Biochemist: The antibody Fv covers a mostly helical surface of a tetratricopeptide repeat protein from Bacteroidales.

The target is: MKERIRNLLSTERADEAIAELDAFRNAGGSMDDELFYLLGNAWRKKGNWQMAMNNYLEAVHLNPGSPAQQALDIANEILDFYNKDMYNQ

The starting design is: VH: QVELVQSGAEVKKPGESLKISCKGSGYNFTNRWFGWVRQAPGKGLEWMGIINPGNGRTRYSPSFQGQVTISADKSISTAYLQWSSLKASDTAMYYCATFNIQLFAAEYWGQGTLVTVSS VL: DIALTQPASVSGSPGQSITISCTGTSSDPGANMIVSWYQQHPGKAPKLMIYDNELRPSGVSNRFSGSKSGNTASLTISGLQAEDEADYYCSSVELRRSFLVFGGGTKLTVL

Predicted complex (target, then binder):
Amino acid sequence: MKERIRNLLSTERADEAIAELDAFRNAGGSMDDELFYLLGNAWRKKGNWQMAMNNYLEAVHLNPGSPAQQALDIANEILDFYNKDMYNQ
Amino acid sequence: QVELVQSGAEVKKPGESLKISCKGSGYNFTNRWFGWVRQAPGKGLEWMGIINPGNGRTRYSPSFQGQVTISADKSISTAYLQWSSLKASDTAMYYCATFNIQLFAAEYWGQGTLVTVSS
Amino acid sequence: DIALTQPASVSGSPGQSITISCTGTSSDPGANMIVSWYQQHPGKAPKLMIYDNELRPSGVSNRFSGSKSGNTASLTISGLQAEDEADYYCSSVELRRSFLVFGGGTKLTVL
């Protein structure tokens, strides 16, 4: 499953990756830190930063050594740079 | 069909000012910011800085802070790189690139603008 | 600040696989790089080959693959071809300053 999700992300099919992960979770599947990281990446590729960061936080909670920590740090910095645009001041 | 088109080559003398441009087309502006990259003759790539054209905010690499000005005009999808007083060491190829915030990478690149500064 | 170190050159013969390394040093403990790779032919603009350590943009050959272990990223080119002769740059996000930093570049020669 993880390799299939990675392939979907590489081919710009983030919607399908989200749907598969949601179906897995809804069927009672256990989400590990790596699956949360991939789900975060899928939401990032769709530009939904809230969902991306929420999933990265879950990944880091399960594994403090997850690459999701770096992705979360970058996302926070990007949101500071983006959210301070001139017309939202 | 994303395209970044840069202004033409420049030959300048030390102390002169210069502003070069990078016009983008064919892409979604909401998830891409403009970066500038220097490449001195025979040397590697150096990231100079970036601008969010939507709000005009900039960030510069330490070596370039105070050395150049990055600006943008979002109404014409154009980013600029500007020197108030050129030095011979500014002789280089200058690329613009779109930083895709969803990929954390410089996705598309302009053709480059060669700037030659000599007495 | 993150500094990225690449070998100055690598070489291989047509049909072989080669690997280019990119090793990060950081003053921040526990930094986990997110790496992209760029190909640059002489006189041409760089082209994005790998992002997110391992993903290929649309249109990039599957002969190119990326990986990362600890603070070392690797670009592997399988089935080496003459057109692969180019300079290759790794890049990582630098959080405090400008969003990207580049390695020094690696010249790949195809013999």

What does that surface offer?

Structural biologist: Hydrophobic Trp49, Ile74, Ile78, Phe81 and Tyr82, alongside charged Arg6, Arg44 and Glu77. Numbering is sequential along each chain, and antibody residues are labelled heavy or light. All structures and outcomes here are computed, not measured.

Biochemist: The first round changes heavy Asn52 to Tyr and heavy Thr58 to Leu. What happens?

Structural biologist: In CDR-H2, the asparagine rests against target Phe81, which the threonine only grazes. The pair is predicted to be harmless, but offers no gain and is dropped. The new tyrosine meets target Tyr82 instead.

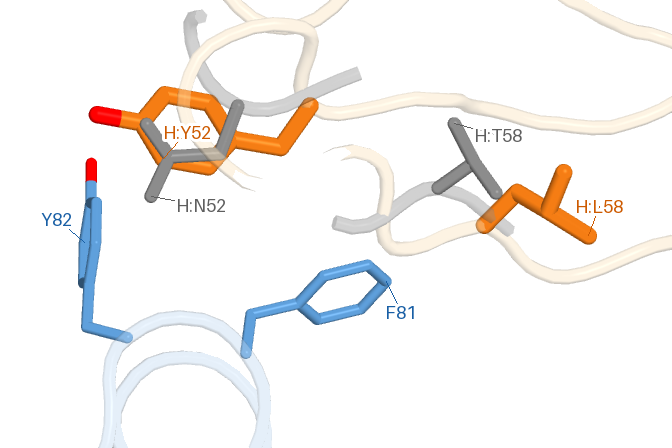
Heavy Asn52 to Tyr and Thr58 to Leu near target Phe81 and Tyr82, with old side chains gray, new ones orange and target residues blue. These views use one predicted model apiece and draw its polar contacts as dashes; the description keeps to bonds found in a majority of the models.

Biochemist: What about heavy Arg32 to Tyr with light Asn32 to Arg?

Structural biologist: Heavy Arg32 has no stable contact, while light Asn32, in CDR-L1, lies against target Pro67 and Gln70. Predicted binding hardly moves, so neither stays. The tyrosine finds no partner, and the new arginine only brushes target Gln70 and Asp73.

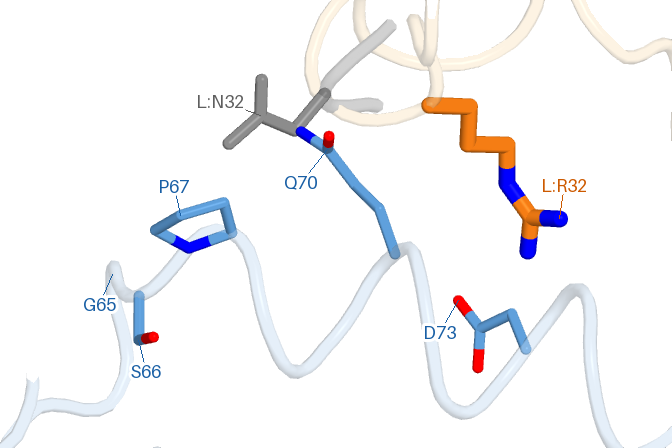
Light Asn32 to Arg near target Pro67, Gln70 and Asp73.

Biochemist: And heavy Ile51 to Tyr, Asn55 to Pro, Ile101 to Thr and Phe104 to Glu?

Structural biologist: Heavy Ile51 grazes target Phe81, whose backbone hydrogen-bonds with heavy Asn55. In CDR-H3, heavy Ile101 and Phe104 cover target Trp49 and Ile78. This set is expected to hurt badly and is discarded. No reliable pose emerges, though putting charge into a hydrophobic patch is a plausible cause.

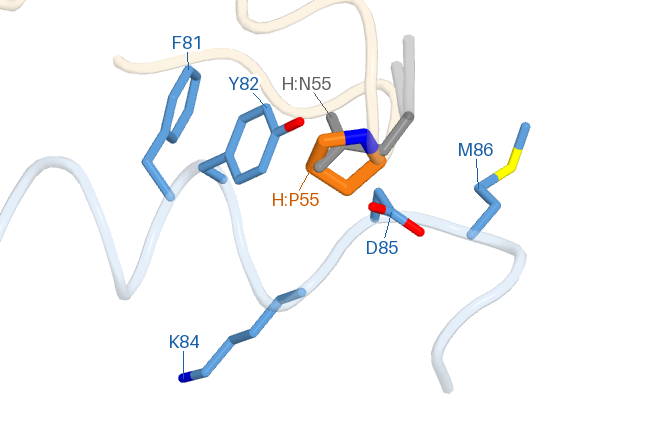
Heavy Asn55 to Pro, overlaid on the earlier pose, near target Phe81 and Asp85.

Biochemist: How do heavy Arg59 to Tyr and heavy Gln102 to Glu fare?

Structural biologist: The arginine forms a salt bridge with target Glu77, and the glutamine hydrogen-bonds to the backbone of target Arg44 and Lys45. The mutations are predicted to impair binding and are left behind. The new geometry is uncertain, but losing either polar link could matter.

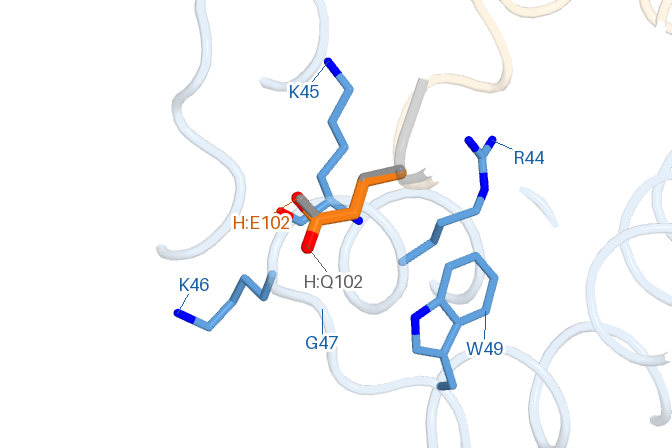
Heavy Gln102 to Glu near target Arg44 and Lys45.

Biochemist: Suppose we change heavy Arg59 to Phe and light Ile34 to Gly?

Structural biologist: That arginine pairs with target Glu77, while the isoleucine contacts target Gln70, Ala71 and Ile74. The combination is predicted to be very harmful, so we keep the starting design. Without a dependable pose, I can only infer costs from the lost charge and packing.

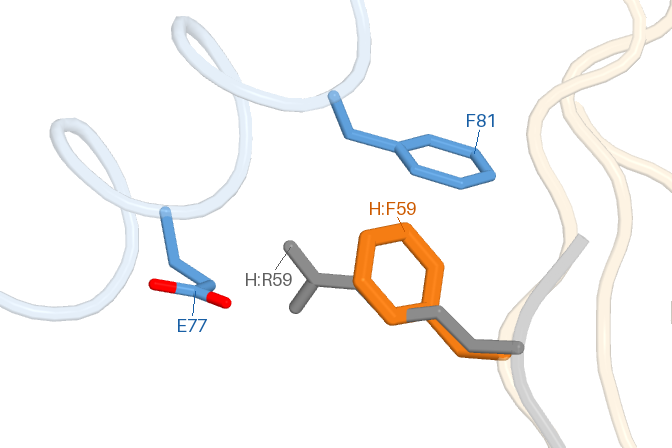
Heavy Arg59 to Phe, overlaid on the earlier pose, near target Glu77 and Phe81.

Biochemist: What comes of heavy Trp33 to Tyr and light Ser58 to Asn?

Structural biologist: The CDR-H1 tryptophan sits against target Ile78, Phe81 and Tyr82, and the serine skims target Glu12. Little difference is expected, and neither is kept. Tyrosine retains those partners and hydrogen-bonds to the backbone of target Ile78, so one aromatic seems to substitute for another.

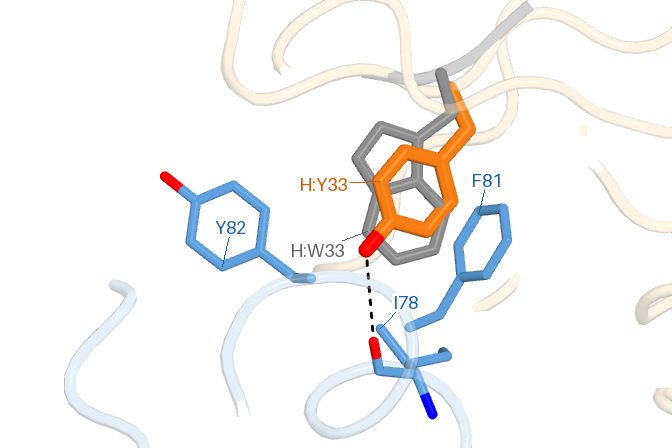
Heavy Trp33 to Tyr near target Ile78, Phe81 and Tyr82.

Biochemist: And heavy Arg57 to Val, Thr58 to Ile and Ile101 to Tyr, with light Leu95 to Asn?

Structural biologist: Heavy Arg57 contacts target Phe81 and Lys84, heavy Thr58 is peripheral, and heavy Ile101 meets target Trp49 and Ile78. Light Leu95 touches target Asp73 and Ile74. Together the mutations are expected to hurt and are rejected. Disturbed hydrophobic packing may contribute, but the placement is too uncertain to tell.

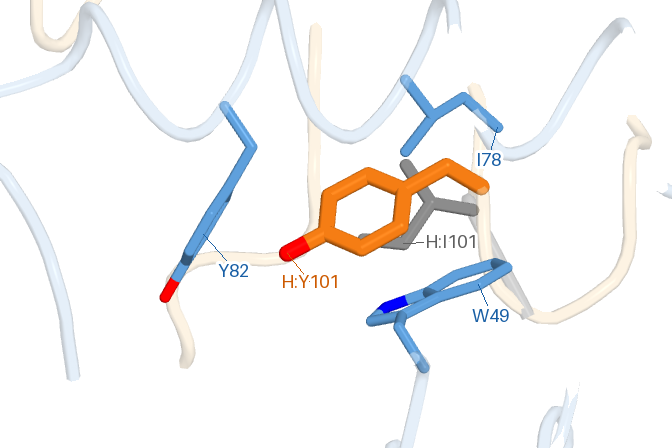
Heavy Ile101 to Tyr near target Trp49, Ile78 and Tyr82.

Biochemist: What about heavy Thr30 to Ser, Asn55 to Gln and Thr58 to Glu, plus light Leu55 to Lys?

Structural biologist: The threonines brush target Tyr82 and Phe81, the asparagine bonds to the latter's backbone, and the leucine rests on target Ser10. This round is predicted to impair binding severely, and nothing carries forward. With no trustworthy pose, contacts cannot explain why.

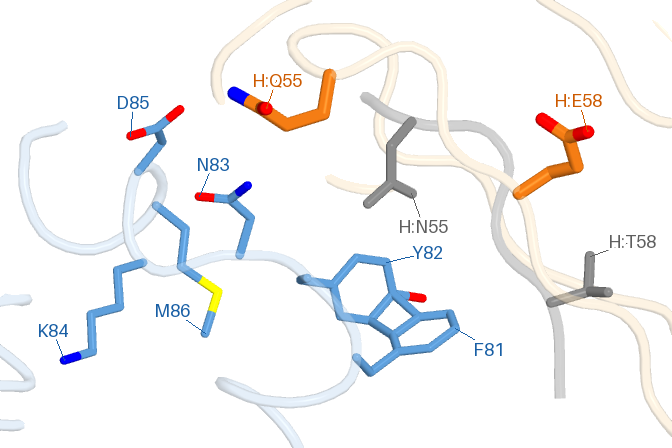
Heavy Asn55 to Gln and Thr58 to Glu near target Phe81, Lys84 and Asp85.

Biochemist: How about heavy Gln102 to Leu with light Asn32 to Arg?

Structural biologist: The glutamine bonds to target Arg44 and Lys45, and the asparagine touches target Pro67 and Gln70. The pair is predicted to improve binding, and both enter the working design. Leucine keeps a hydrogen bond from its backbone to target Arg44 and reaches target Trp49, while the new arginine's backbone bonds to target Gln70. Nonpolar contact with the tryptophan may be the benefit, though neither mutation appears alone.

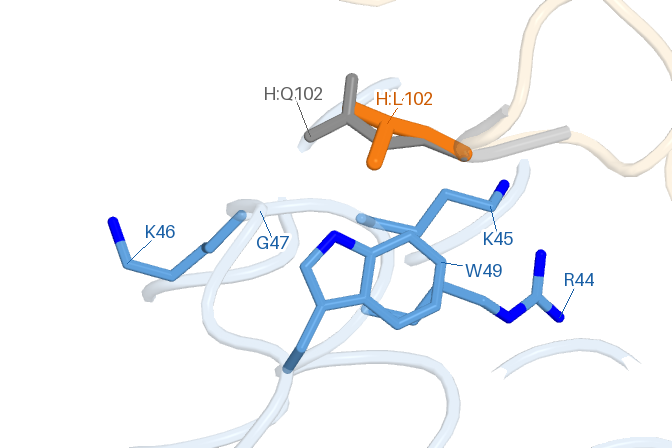
Heavy Gln102 to Leu near target Arg44, Gly47 and Trp49.

Biochemist: From there, what of heavy Gly54 to Lys, Arg59 to Pro and Leu102 to Ile, with light Leu55 to Tyr?

Structural biologist: Heavy Gly54 grazes target Gln89, heavy Arg59 pairs with target Glu77, and heavy Leu102 meets target Gly47 and Trp49. Light Leu55 now touches target Arg6. The set is expected to hurt greatly and is dropped. Its pose is unresolved, but proline removes the positive charge and may distort the backbone.

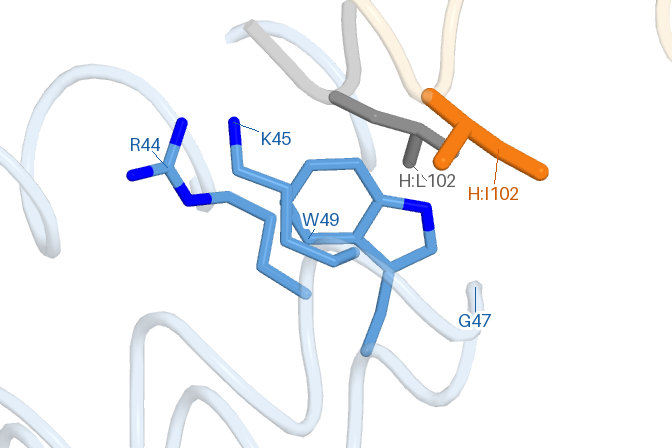
Heavy Leu102 to Ile near target Arg44, Gly47 and Trp49.

Biochemist: And heavy Thr30 to Val with heavy Asn55 to His?

Structural biologist: The threonine skims target Tyr82, and the asparagine now bonds to the backbone of target Phe81 and Tyr82. The predicted effect is neutral, leaving the working design unchanged. Histidine preserves the bond to target Phe81 and contact with target Asp85, which may suffice.

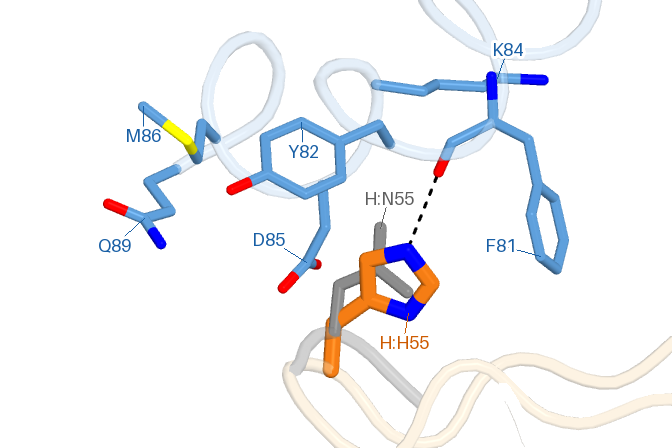
Heavy Asn55 to His near target Phe81, Tyr82 and Asp85.

Biochemist: What follows from heavy Asn55 to Asp and Gly56 to Thr, with light Arg32 to Ser and Glu54 to Pro?

Structural biologist: Heavy Asn55 makes those backbone bonds, and heavy Gly56 has no lasting partner. Light Arg32 bonds to target Gln70, and light Glu54 forms a salt bridge with target Arg6. This round is predicted to be harmful and is set aside. All those bonds disappear, although serine touches target Pro67. The aspartate may also be repelled by target Asp85.

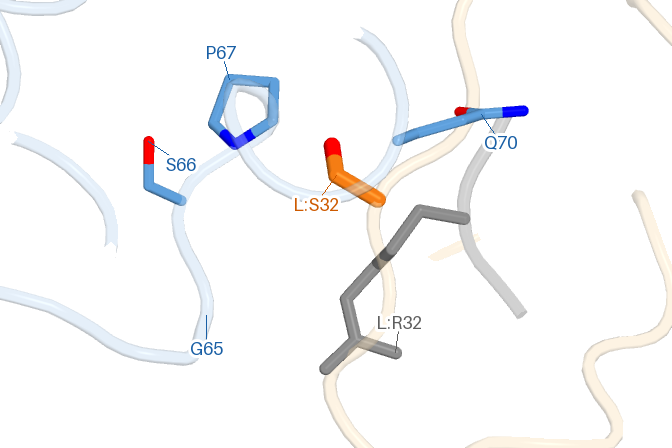
Light Arg32 to Ser near target Pro67 and Gln70.

Biochemist: What happens with heavy Trp33 to Ile and heavy Asn52 to Leu?

Structural biologist: Both original residues contact target Phe81, and the tryptophan also meets target Ile78 and Tyr82. These mutations are expected to help, and both join the working design. Each new side chain lies against target Phe81 and Tyr82. Heavy Ile50 also reaches the former, and the backbone of heavy Asn31 bonds to the latter. Aliphatic side chains may fit around these rings better, even though light Phe99 loses its contacts.

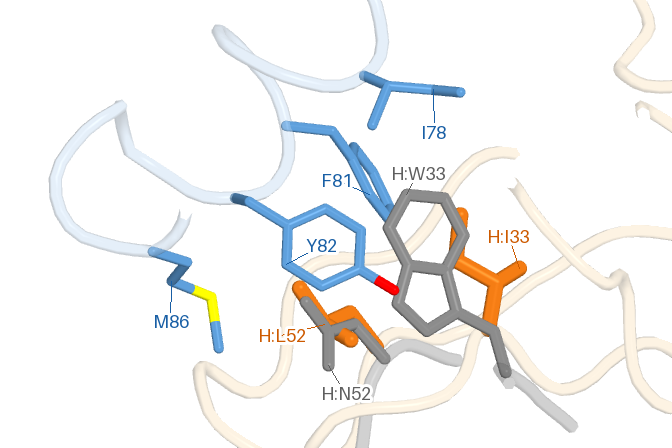
Heavy Trp33 to Ile and Asn52 to Leu near target Ile78, Phe81 and Tyr82.

Biochemist: And light Glu54 to Val with light Leu95 to Thr?

Structural biologist: The glutamate pairs with target Arg6, while the CDR-L3 leucine now contacts target Ile74 and Glu77. The pair is predicted to make little difference and is not adopted. Threonine meets target Asp73 and Ile74. Valine still touches target Arg6, suggesting that salt bridge is dispensable.

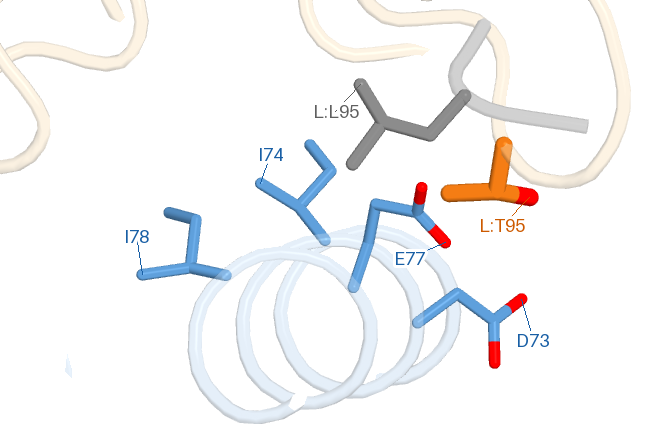
Light Leu95 to Thr near target Asp73, Ile74 and Glu77.

Biochemist: What about heavy Gly54 to Glu with light Ala31 to Arg, Met33 to Ile and Leu95 to Thr?

Structural biologist: The glycine has no stable contact, the alanine and methionine graze target Gly65 and Gln70 respectively, and the leucine meets target Ile74 and Glu77. The set is predicted to be helpful, and all are kept. Light Arg31 reaches target Gln69, and light Thr95 spans target Asp73, Ile74 and Glu77, while the glutamate and isoleucine make only glancing contact. Light Arg32 and Ser92 gain hydrogen bonds to target Gly65 and Gln70 respectively. The light loops may sit better, but no single mutation can take credit.

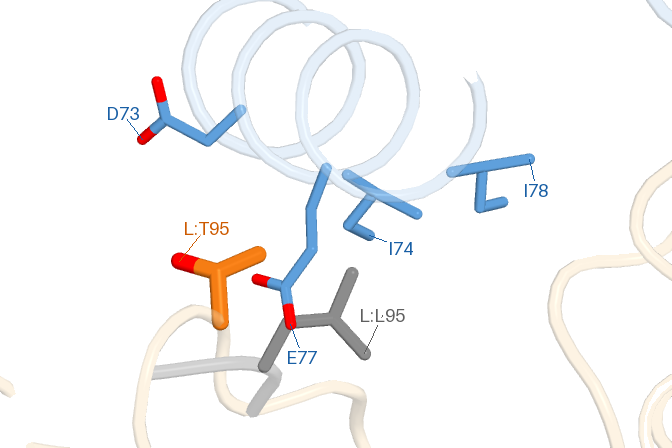
Light Leu95 to Thr beside target Asp73, Ile74, Glu77 and Ile78.

Biochemist: Which design comes out best overall?

Structural biologist: This working design, which is predicted to bind far better than the start, with a confidently modelled interface: VH: QVELVQSGAEVKKPGESLKISCKGSGYNFTNRIFGWVRQAPGKGLEWMGIILPENGRTRYSPSFQGQVTISADKSISTAYLQWSSLKASDTAMYYCATFNILLFAAEYWGQGTLVTVSS VL: DIALTQPASVSGSPGQSITISCTGTSSDPGRRIIVSWYQQHPGKAPKLMIYDNELRPSGVSNRFSGSKSGNTASLTISGLQAEDEADYYCSSVETRRSFLVFGGGTKLTVL

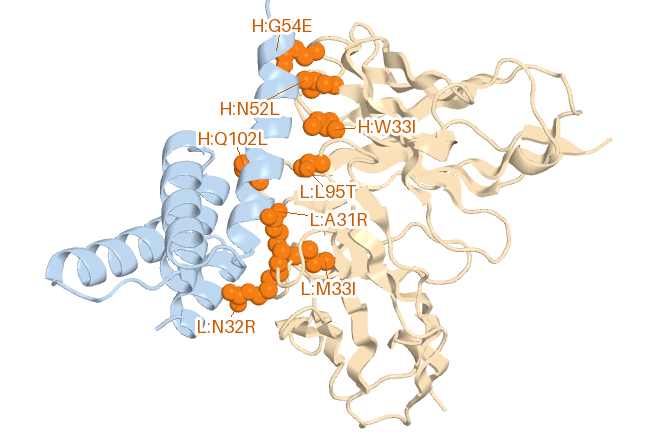
The whole final complex, with the target pale blue, the binder pale orange and side chains that differ from the start as orange spheres.

Biochemist: So what does this target want from a binder?

Structural biologist: The predictions favor hydrophobic contacts with polar support. Aliphatic heavy Ile33 and Leu52 suit target Phe81 and Tyr82. Nonpolar heavy Ile101 and Phe104 cover target Trp49 and Ile78, with heavy Leu102 alongside. Around them, heavy Arg59 pairs with target Glu77, light Asp52 pairs with target Arg44, and heavy position 55 supplies a hydrogen bond through asparagine or histidine. The light loops add hydrogen bonds to target Gly65 and Gln70, and packing through light Arg31, Ile34 and Thr95.

The predictions disfavor combinations that replace heavy Arg59, make heavy positions 101 or 104 more polar, or put proline, glutamine or aspartate at heavy position 55. Each warning comes from grouped mutations, so the individual costs remain uncertain.